What a minibinder needs to sit on a helix-and-loop patch of a DUF4142 protein

The surface in question is a patch on the DUF4142 domain-containing protein from Blastopirellula marina, where two stretches of helix meet two short loops. It is mostly greasy, with leucines, a proline and a phenylalanine, but it also has a lysine, a few small polar side chains and a glycine-rich loop that offers backbone more than side chain. The binder is an 87-residue helical minibinder. The structures and binding effects described here all come from computation; nobody has measured them in a lab.

Target sequence: MLSIRSLTGLALSAILLVTMSGCGPSPGAEYAVKTLEITHRIPGSVQGWGMVLDPWFKGGQVNLEDLARTKTMGNESMKQIRDAVYAVEVPSDPKAKEFAELVQGYCDWQVETFIGTLNEVSELAEQENPASLPTLQKASALLQPLEDAEQEWVKKINAQAKKLGLQVK
Starting binder: MTVVERIRALVERFVADPESEAAEFDREVREILAEGEPDDEVLAELREELDEAGDNEAQLYYAYAIRLLRAELRRQRRRGGGGRRRR

This is the structural model for those sequences.
């Protein structure tokens, strides 16, 4: 991530579109609304972490104490968000099951890939503070695929939400 | 050319050349900073250049140049006192 927007904003704009409860009371639509509201916690879980890393990406130093704290908080918060999504009972309706696979998979990707990448970038910052150019290039390359990958998750989730009757913007 | 103008030209050259190497960029930035006697105004200008760069690669080159500039400004403060910080 080469700007604070990329580090902290990947999930913000993509998921807000499905918070609307424009559908009837079907169990599938209710499941989708409930789980998507939980995913709205994702941007906040890493906002502090991204803000702490931002000076490092801009040629300055990272505060290592703040990095350790925000990294721990981000890892724990994202796992809690995934656990909360998995805790919601999946309705028997096939469209709801398909949606559940998508929203659960998105949370798995957040914990395993997105957070994993931020952990790796944080290790680079801990090793070179401030960074050499090759290290900044490596960190950028690690972050580069995350935006497109998240947009693909959101695209699939929004499409399935529409099949459940939710209004998606 | 000013320090900022020389660094901008260097970034543009390195972004345009896919075979460019980090060590070469490092050497050329250090030369520019050694010749130019930079100050805090140069730092502010380079930060603006970084924020306005539309290309991720350009942003990385500016970020690194900023790192080297900050180190140079710290060295100036230790050796000379306030004279170098004035225009």
């Amino acid at each position: 991530m080469l700007s604070i927007r990329s580090l902290t904003g990947l999930a913000l704009s993509a998921i807000l579109l499905v918070t609307m409860s424009g559908c009837g009371p079907s169990p599938g639509a209710e499941y989708a609304v409930k789980t998507l509201e939980i995913t709205h916690r994702i941007p906040g879980s890493v906002q502090g972490w991204g803000m702490v890393l931002d000076p490092w990406f801009k040629g300055g130093q990272v505060n290592l104490e703040d990095l350790a704290r925000t990294k721990t908080m981000g890892n724990e918060s994202m796992k809690q968000i995934r656990d909360a999504v998995y805790a919601v009972e999946v309705p028997s309706d096939p469209k709801a099951k398909e949606f559940a696979e998508l929203v659960q998979g998105y949370c798995d990707w957040q914990v395993e890939t997105f957070i994993g990448t931020l952990n790796e970038v944080s290790e680079l910052a801990e090793q070179e503070n401030p960074a050499s150019l090759p290290t900044l290039q490596k960190a950028s390359a690690l972050l580069q695929p995350l935006e497109d990958a998240e947009q693909e998750w959101v695209k699939k989730i929004n499409a399935q939400a529409k099949k459940l009757g939710l209004q998606v913007k | 050319m000013t320090v900022v103008e020389r660094i901008r030209a260097l970034v543009e050259r390195f972004v345009a050349d896919p075979e460019s190497e980090a060590a070469e960029f490092d050497r050329e930035v250090r030369e520019i900073l050694a010749e130019g006697e930079p100050d805090d105004e140069v730092l502010a200008e380079l930060r603006e250049e970084l924020d306005e760069a539309g290309d991720n690669e350009a942003q990385l080159y500016y970020a690194y140049a900023i790192r080297l500039l900050r180190a140079e400004l710290r060295r100036q403060r230790r050796r000379g006192g306030g004279g170098r910080r004035r225009r």

On the target, the helical part of the patch is F57, K58, L133, P134, L136, Q137 and S140, and the loop part is G59, G60, Q61, A131 and S132. The starting binder has no pose the model is sure of, so its own contacts can't be read. It serves as the reference until something beats it.

Start with Y64R, on binder helix 4. What Y64 touches at this stage is unknown, for want of a trustworthy pose. The swap replaces an aromatic ring with a long, positively charged chain. Predicted binding is reduced, and the reference stays put. The variant has no reliable pose either, so the contacts can't explain the drop.

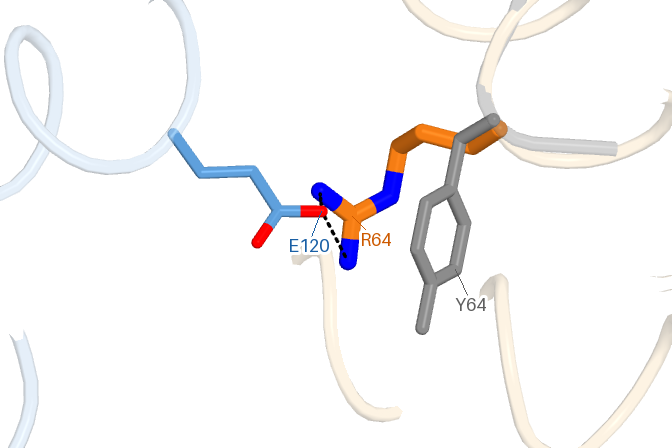
Close-up of Y64R, with the old binder laid onto the new pose: old side chain gray, new one orange, target residue E120 blue. These views use one predicted model apiece and draw its polar contacts as dashes; the discussion ignores those that don't recur across predictions.

The next variant is R67K, also on helix 4. Again, the old arginine's contacts can't be read. The swap keeps the positive charge but changes the shape and the chemistry of the end group. Predicted binding is greatly improved, and this variant becomes the reference. The binder now has a confident pose, in which K67 sits against the target's G59, P130 and A131 and its side chain hydrogen-bonds to the backbone of A131. Lysine evidently suits this loop, though with no earlier pose to compare, why arginine does less well stays open.

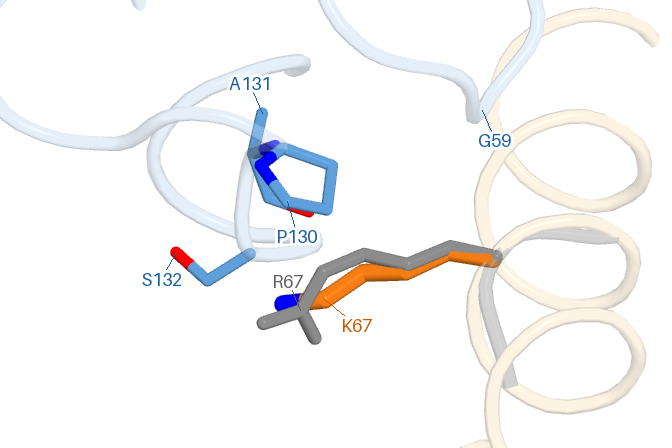
Close-up of R67K with target residues G59, P130, A131 and S132.

L60Y comes next. In the reference, binder L60 on helix 4 nestles against L136, Q137 and S140 on a target helix. Tyrosine is bigger and brings a hydroxyl. Predicted binding is sharply reduced, the confident pose is lost, and L60 stays. A likely reason is that the larger ring doesn't fit where leucine did.

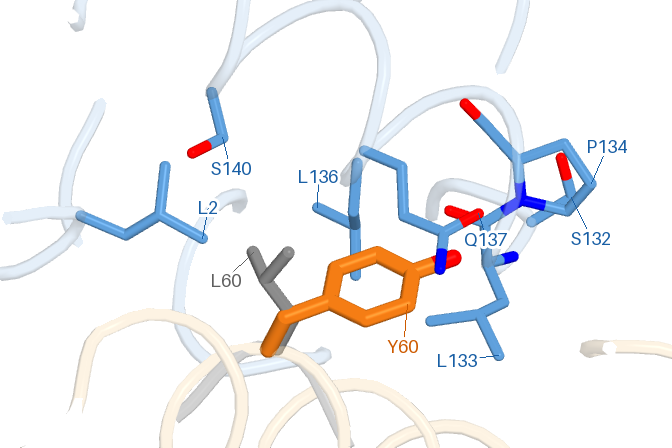
Close-up of L60Y, the variant laid onto the earlier design's pose, with target residues L2, S132, L133, P134, L136, Q137 and S140.

N56M is another helix 4 swap. N56 rests against the target's L2 and hydrogen-bonds to S140. Methionine is greasier, which might please L2, but it can't replace that hydrogen bond. Predicted binding is much reduced, and the reference is kept. The model no longer settles on a pose, and losing the polar link to S140 is the plausible culprit.

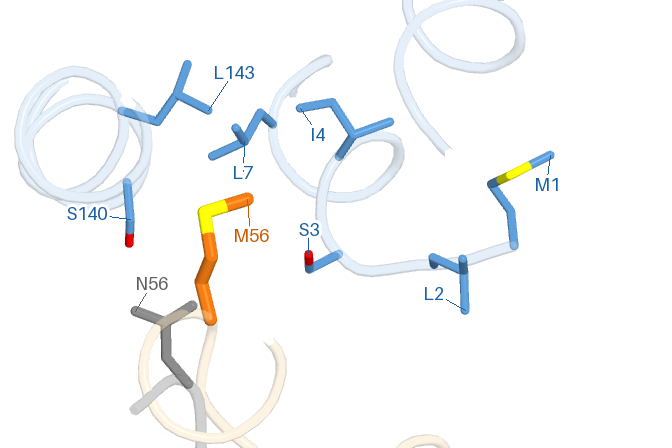
Close-up of N56M with target residues M1, L2, S3, I4, L7, S140 and L143.

Now A63I. A63 is a small helix 4 residue lying against the target's K58. Isoleucine adds bulk and greasiness. Predicted binding falls a long way, and A63 remains in the reference. No dependable contacts survive to be read; my inference is that there is little spare room beside K58.

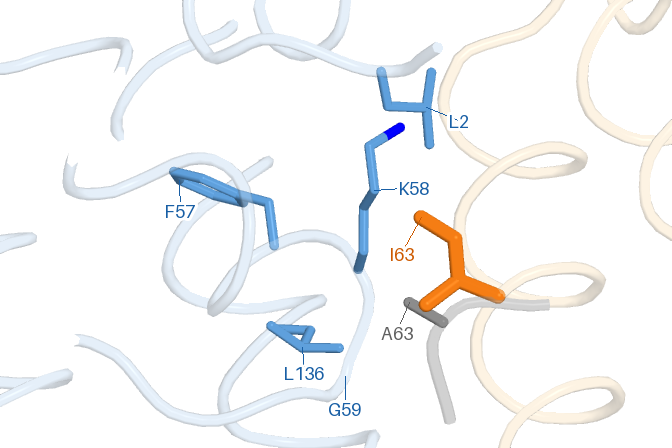
Close-up of A63I with target residues L2, F57, K58, G59 and L136.

The next variant carries two swaps, F25R on helix 2 and D51N on helix 3. F25 lies against the target's L133, while D51 forms a salt bridge with K58. One swap puts a charge where a ring was, and the other removes a charge. Predicted binding is heavily reduced, so neither is carried forward. Arginine is a poor match for a leucine, and asparagine can't make a salt bridge, but the pair was only tried together, so the blame can't be divided.

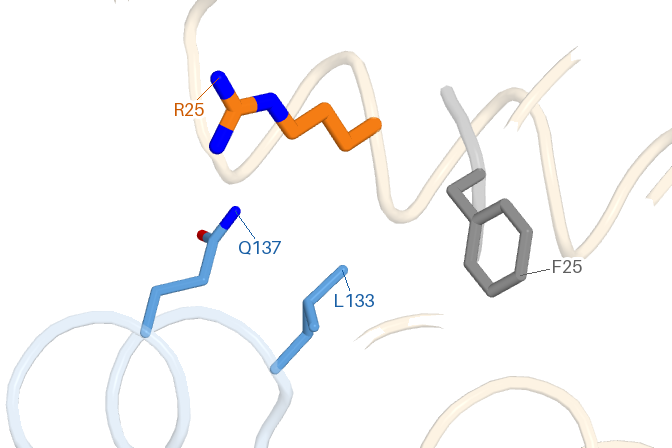
Close-up of F25R with target residues L133 and Q137.

Another double variant pairs N56L with A63F, both on helix 4. As before, N56 touches L2 and hydrogen-bonds to S140, and A63 sits by K58. Both replacements are greasy, and phenylalanine is much larger than alanine. Predicted binding drops by a large margin, and the reference doesn't change. The pose is lost again. That fits a missing hydrogen bond, crowding near K58, or both.

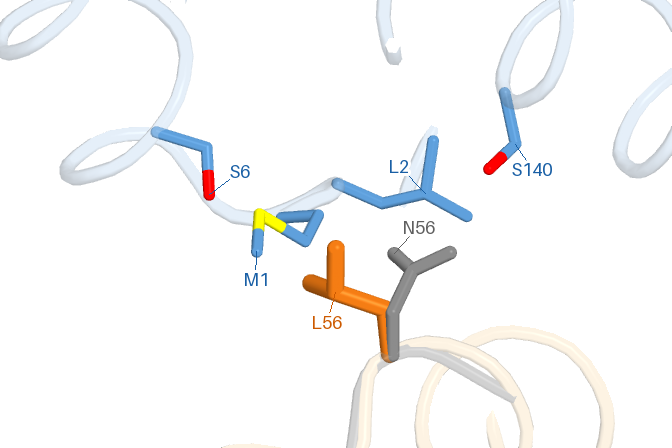
Close-up of N56L, the variant laid onto the earlier design's pose, with target residues M1, L2, S6 and S140.

A22Y moves to helix 2. A22 is a small residue tucked against the target's L133 and P134. Tyrosine could offer those two more surface, at the price of a lot more volume. Predicted binding is strongly reduced and A22 stays. With no confident pose left, the best guess is that the site is too tight for a large ring.

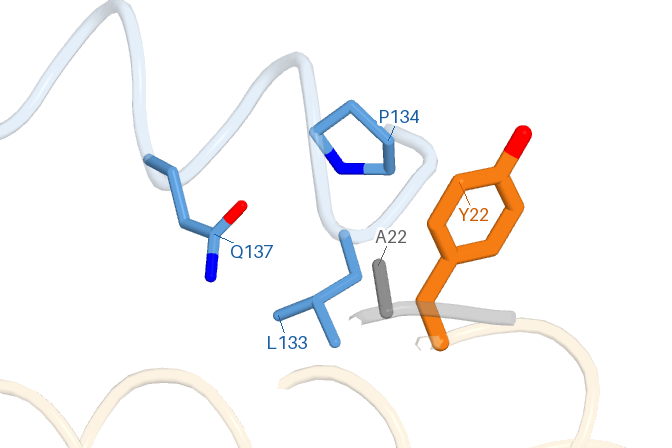
Close-up of A22Y with target residues L133, P134 and Q137.

Back on helix 4, the next variant combines I66A with K67D. I66 makes only light contact with the target's K58 and G59. K67 has the fuller set described earlier: G59, P130, A131 and the hydrogen bond to the A131 backbone. The pair trims one side chain and flips the charge of the other. Predicted binding is greatly reduced, and the reference holds. Aspartate is shorter than lysine and opposite in charge, so it probably can't stand in for it, but the I66 swap may contribute too.

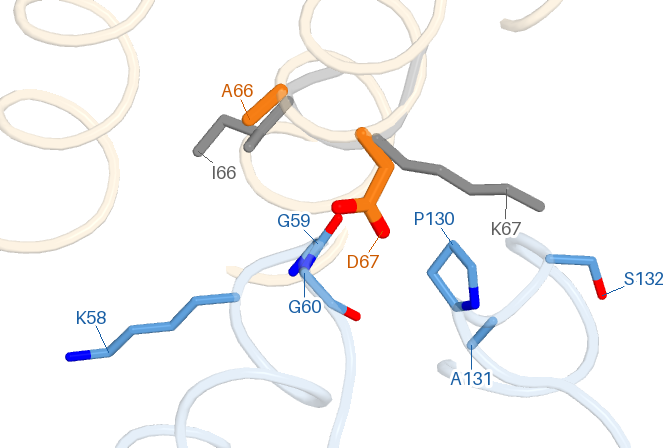
Close-up of K67D and I66A, the variant laid onto the earlier design's pose, with target residues K58, G59, G60, P130, A131 and S132.

Q59R is a single swap near the start of helix 4. Q59 has only glancing contact with M1, L2 and S3 at the target's N-terminal end. Arginine is longer and positively charged. Predicted binding is improved, and R59 joins the reference. Oddly, the new side chain just grazes K58, another positive residue, which is no obvious source of a gain. The contacts don't explain this one.

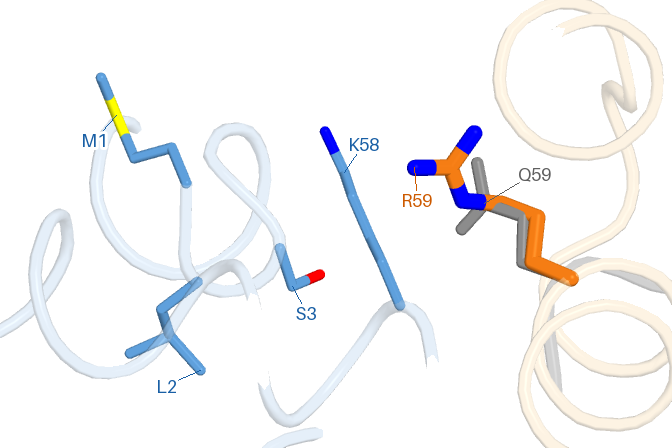
Close-up of Q59R with target residues M1, L2, S3 and K58.

Y64R returns here, this time on a reference with a readable pose. Y64 lies against the target's S132 and L133, where a loop runs into a helix. Predicted binding is much reduced, so the tyrosine stays. The confident pose goes with it. Trading an aromatic ring for a charged chain beside L133 probably costs greasy contact.

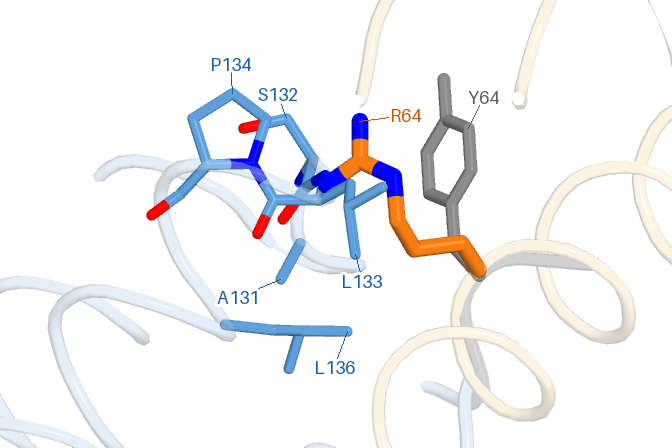
Close-up of Y64R, the variant laid onto the earlier design's pose, with target residues A131, S132, L133, P134 and L136.

Then F25Y on helix 2 together with R74E on helix 4. F25 still sits on L133, and R74 has no steady contact with the target. The first swap keeps the ring and adds a hydroxyl; the second reverses a charge away from the contacts. Predicted binding is improved, and both swaps are carried forward. Y25 keeps the contact with L133, and E74 touches nothing steadily. So an aromatic ring at 25 is compatible with L133 with or without the hydroxyl, but which swap brings the gain is unknown.

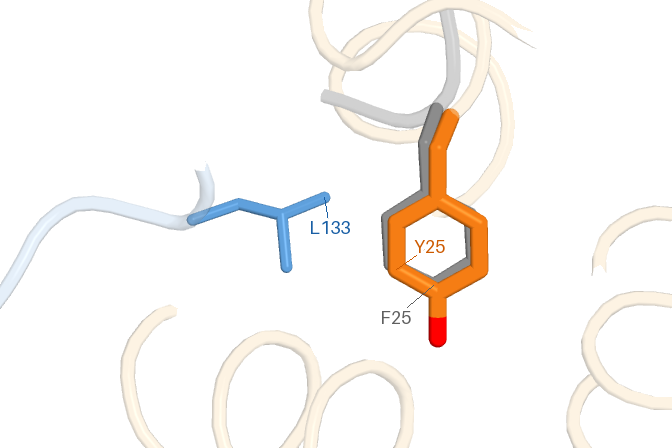
Close-up of F25Y with target residue L133.

L60I and A63V go in together on helix 4. L60 is against L136, Q137 and S140, and A63 is against K58. Isoleucine is the same size as leucine but branches differently, and valine is only modestly larger than alanine. Even so, predicted binding is cut severely, and the reference is unchanged. The pose is gone, which suggests that shape matters closely at one or both positions.

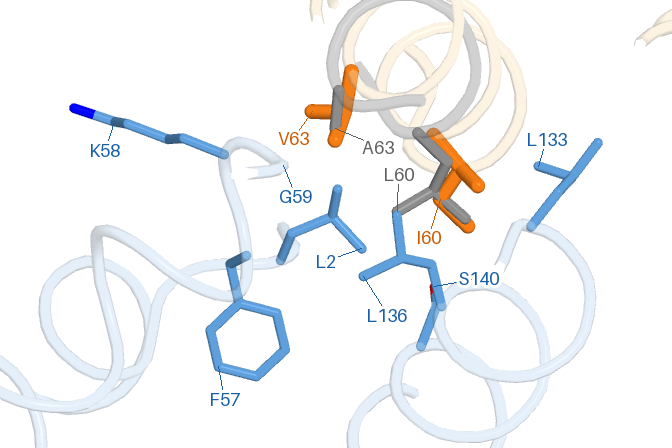
Close-up of L60I and A63V with target residues L2, F57, K58, G59, L133, L136 and S140.

The next pair is A63Y and R70Y, on the same helix. A63 neighbors K58, and R70 brushes the loop residues G59, G60 and Q61. Both become tyrosine, a large gain in size at 63 and a loss of charge at 70. Predicted binding is far lower, and neither swap is kept. Crowding at 63 would fit the earlier A63I result, though R70Y can't be cleared of blame.

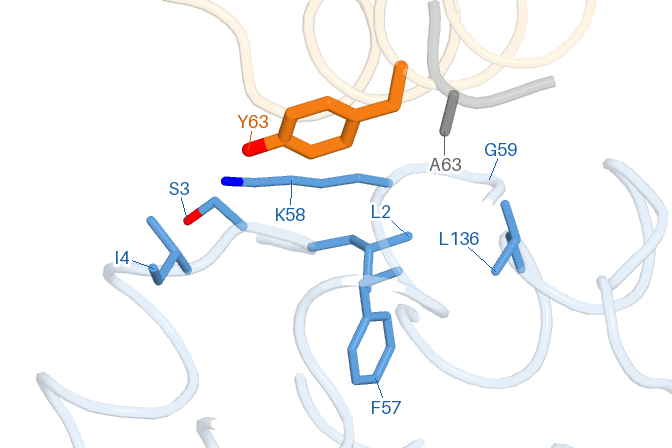
Close-up of A63Y with target residues L2, S3, I4, F57, K58, G59 and L136.

A63R and Y64I change two neighbors at once. A63 lies by K58, and Y64 by S132 and L133. One swap adds a long positive chain, and the other turns a ring into a smaller greasy side chain. Predicted binding suffers a large loss, and the reference stands. Arginine beside K58 brings both bulk and like charge, a likely problem, but the loss of Y64 may count as well.

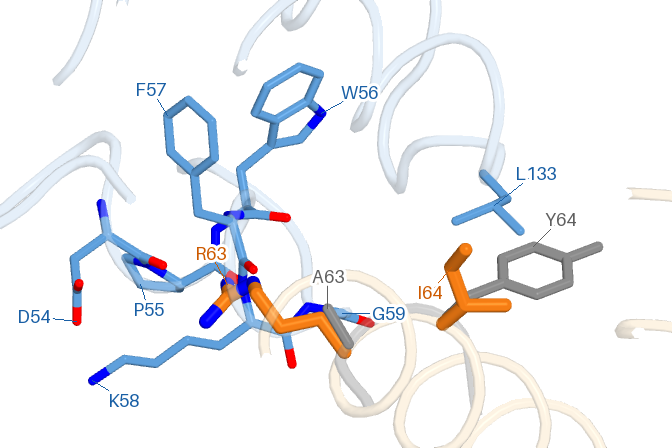
Close-up of A63R and Y64I, the variant laid onto the earlier design's pose, with target residues D54, P55, W56, F57, K58, G59 and L133.

A22L on helix 2 is paired with L60W on helix 4. A22 touches L133 and P134; L60 touches L136, Q137 and S140. Both swaps stay greasy and both add size. Predicted binding is again greatly reduced, and the original residues are retained. Too much volume is the simplest reading, without saying at which position.

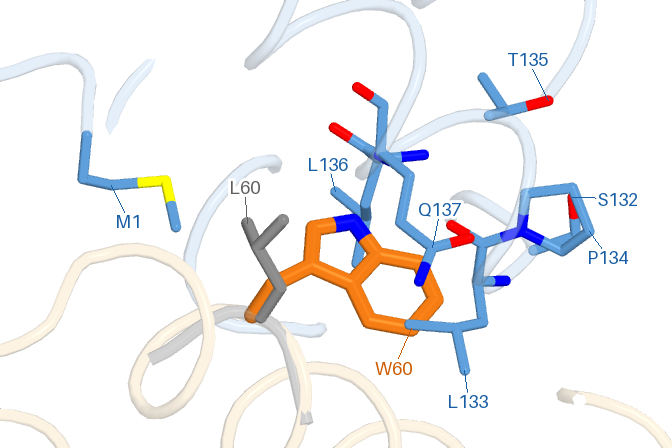
Close-up of L60W, the variant laid onto the earlier design's pose, with target residues M1, S132, L133, P134, T135, L136 and Q137.

K67S and L69V come next, both on helix 4. K67 has its contacts with G59, P130 and A131 plus the hydrogen bond to the A131 backbone, while L69 has no steady contact with the target. Serine is short and uncharged, and so gives up most of lysine's reach. Predicted binding is improved, and the pair enters the reference. S67 keeps only G59, and the A131 hydrogen bond disappears, but R70 now rests against G60. That new contact may offset the loss; the share owed to L69V can't be told.

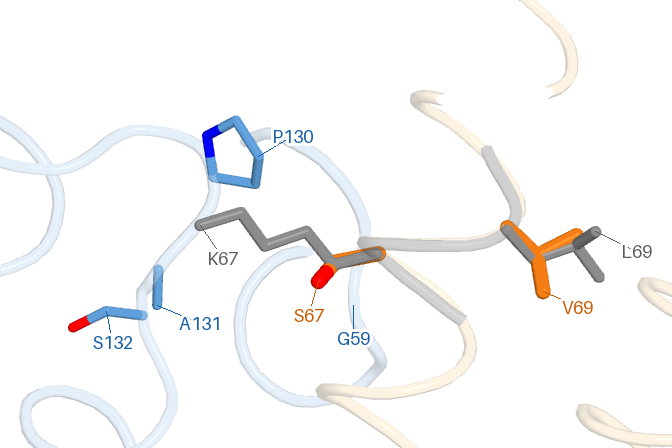
Close-up of K67S and L69V with target residues G59, P130, A131 and S132.

Finally in this series, L50A on helix 3 is combined with L60M on helix 4. L50 lies against K58, and L60 against L136, Q137 and S140. Alanine is a clear cut in size, whereas methionine is greasy and flexible. Predicted binding is much reduced, and the reference is kept. This time contacts can be read: A50 has no steady hold on the target, and M60 keeps Q137 and S140 but loses L136. Lost greasy contact at either position, or at both, would account for the result.

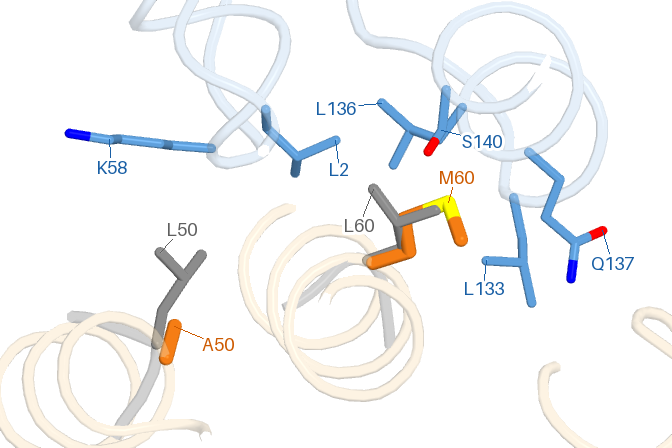
Close-up of L60M and L50A with target residues L2, K58, L133, L136, Q137 and S140.

The best design overall is therefore the reference made by K67S and L69V, which also carries Q59R, F25Y and R74E. It is predicted to bind far better than the starting binder, and its modelled interface is confident.

Best binder: MTVVERIRALVERFVADPESEAAEYDREVREILAEGEPDDEVLAELREELDEAGDNEARLYYAYAISLVRAELERQRRRGGGGRRRR

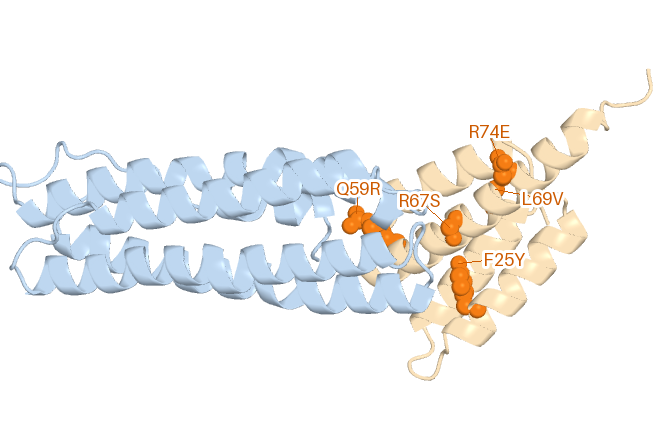
The whole final complex, target pale blue and binder pale orange, with the side chains that differ from the start shown as orange spheres.

So what does this target want from a binder? The predictions favor a close-fitting helical face, built mostly from helix 4 with support from helices 2 and 3. At 60 they favor leucine, against L136, Q137 and S140: tyrosine alone fails, and isoleucine, tryptophan and methionine all fail in company with other swaps. At 63 they favor alanine beside K58. Isoleucine alone is costly there, and every larger residue tried in a pair also loses. A22, facing L133 and P134, looks similar: tyrosine alone fails, and leucine fails alongside L60W.

Around L133 the predictions favor aromatic rings. Y64 should not become arginine, and isoleucine does badly there in a pair. Position 25 accepts phenylalanine or tyrosine, while arginine loses in a pair. Y61 also touches L133 in the best design, but it was never varied. At 56 they favor asparagine, for its hydrogen bond to S140; methionine alone loses, and leucine loses in a pair. L50 seems worth keeping against K58, with the caveat that its only test came with L60M. D51 had a salt bridge to K58 in an earlier reference, but that link is not among the confident contacts of the best design, so its value is uncertain.

The glycine loop is more forgiving. Position 67 works as lysine and, together with L69V, as serine, while aspartate fails in a pair. I66 and R70 rest against G59 and G60 in the best design and are sensible to keep, though neither was tested alone. Above all, the predictions advise against adding bulk at 22 or 63, or putting a positive charge in place of the ring at 64.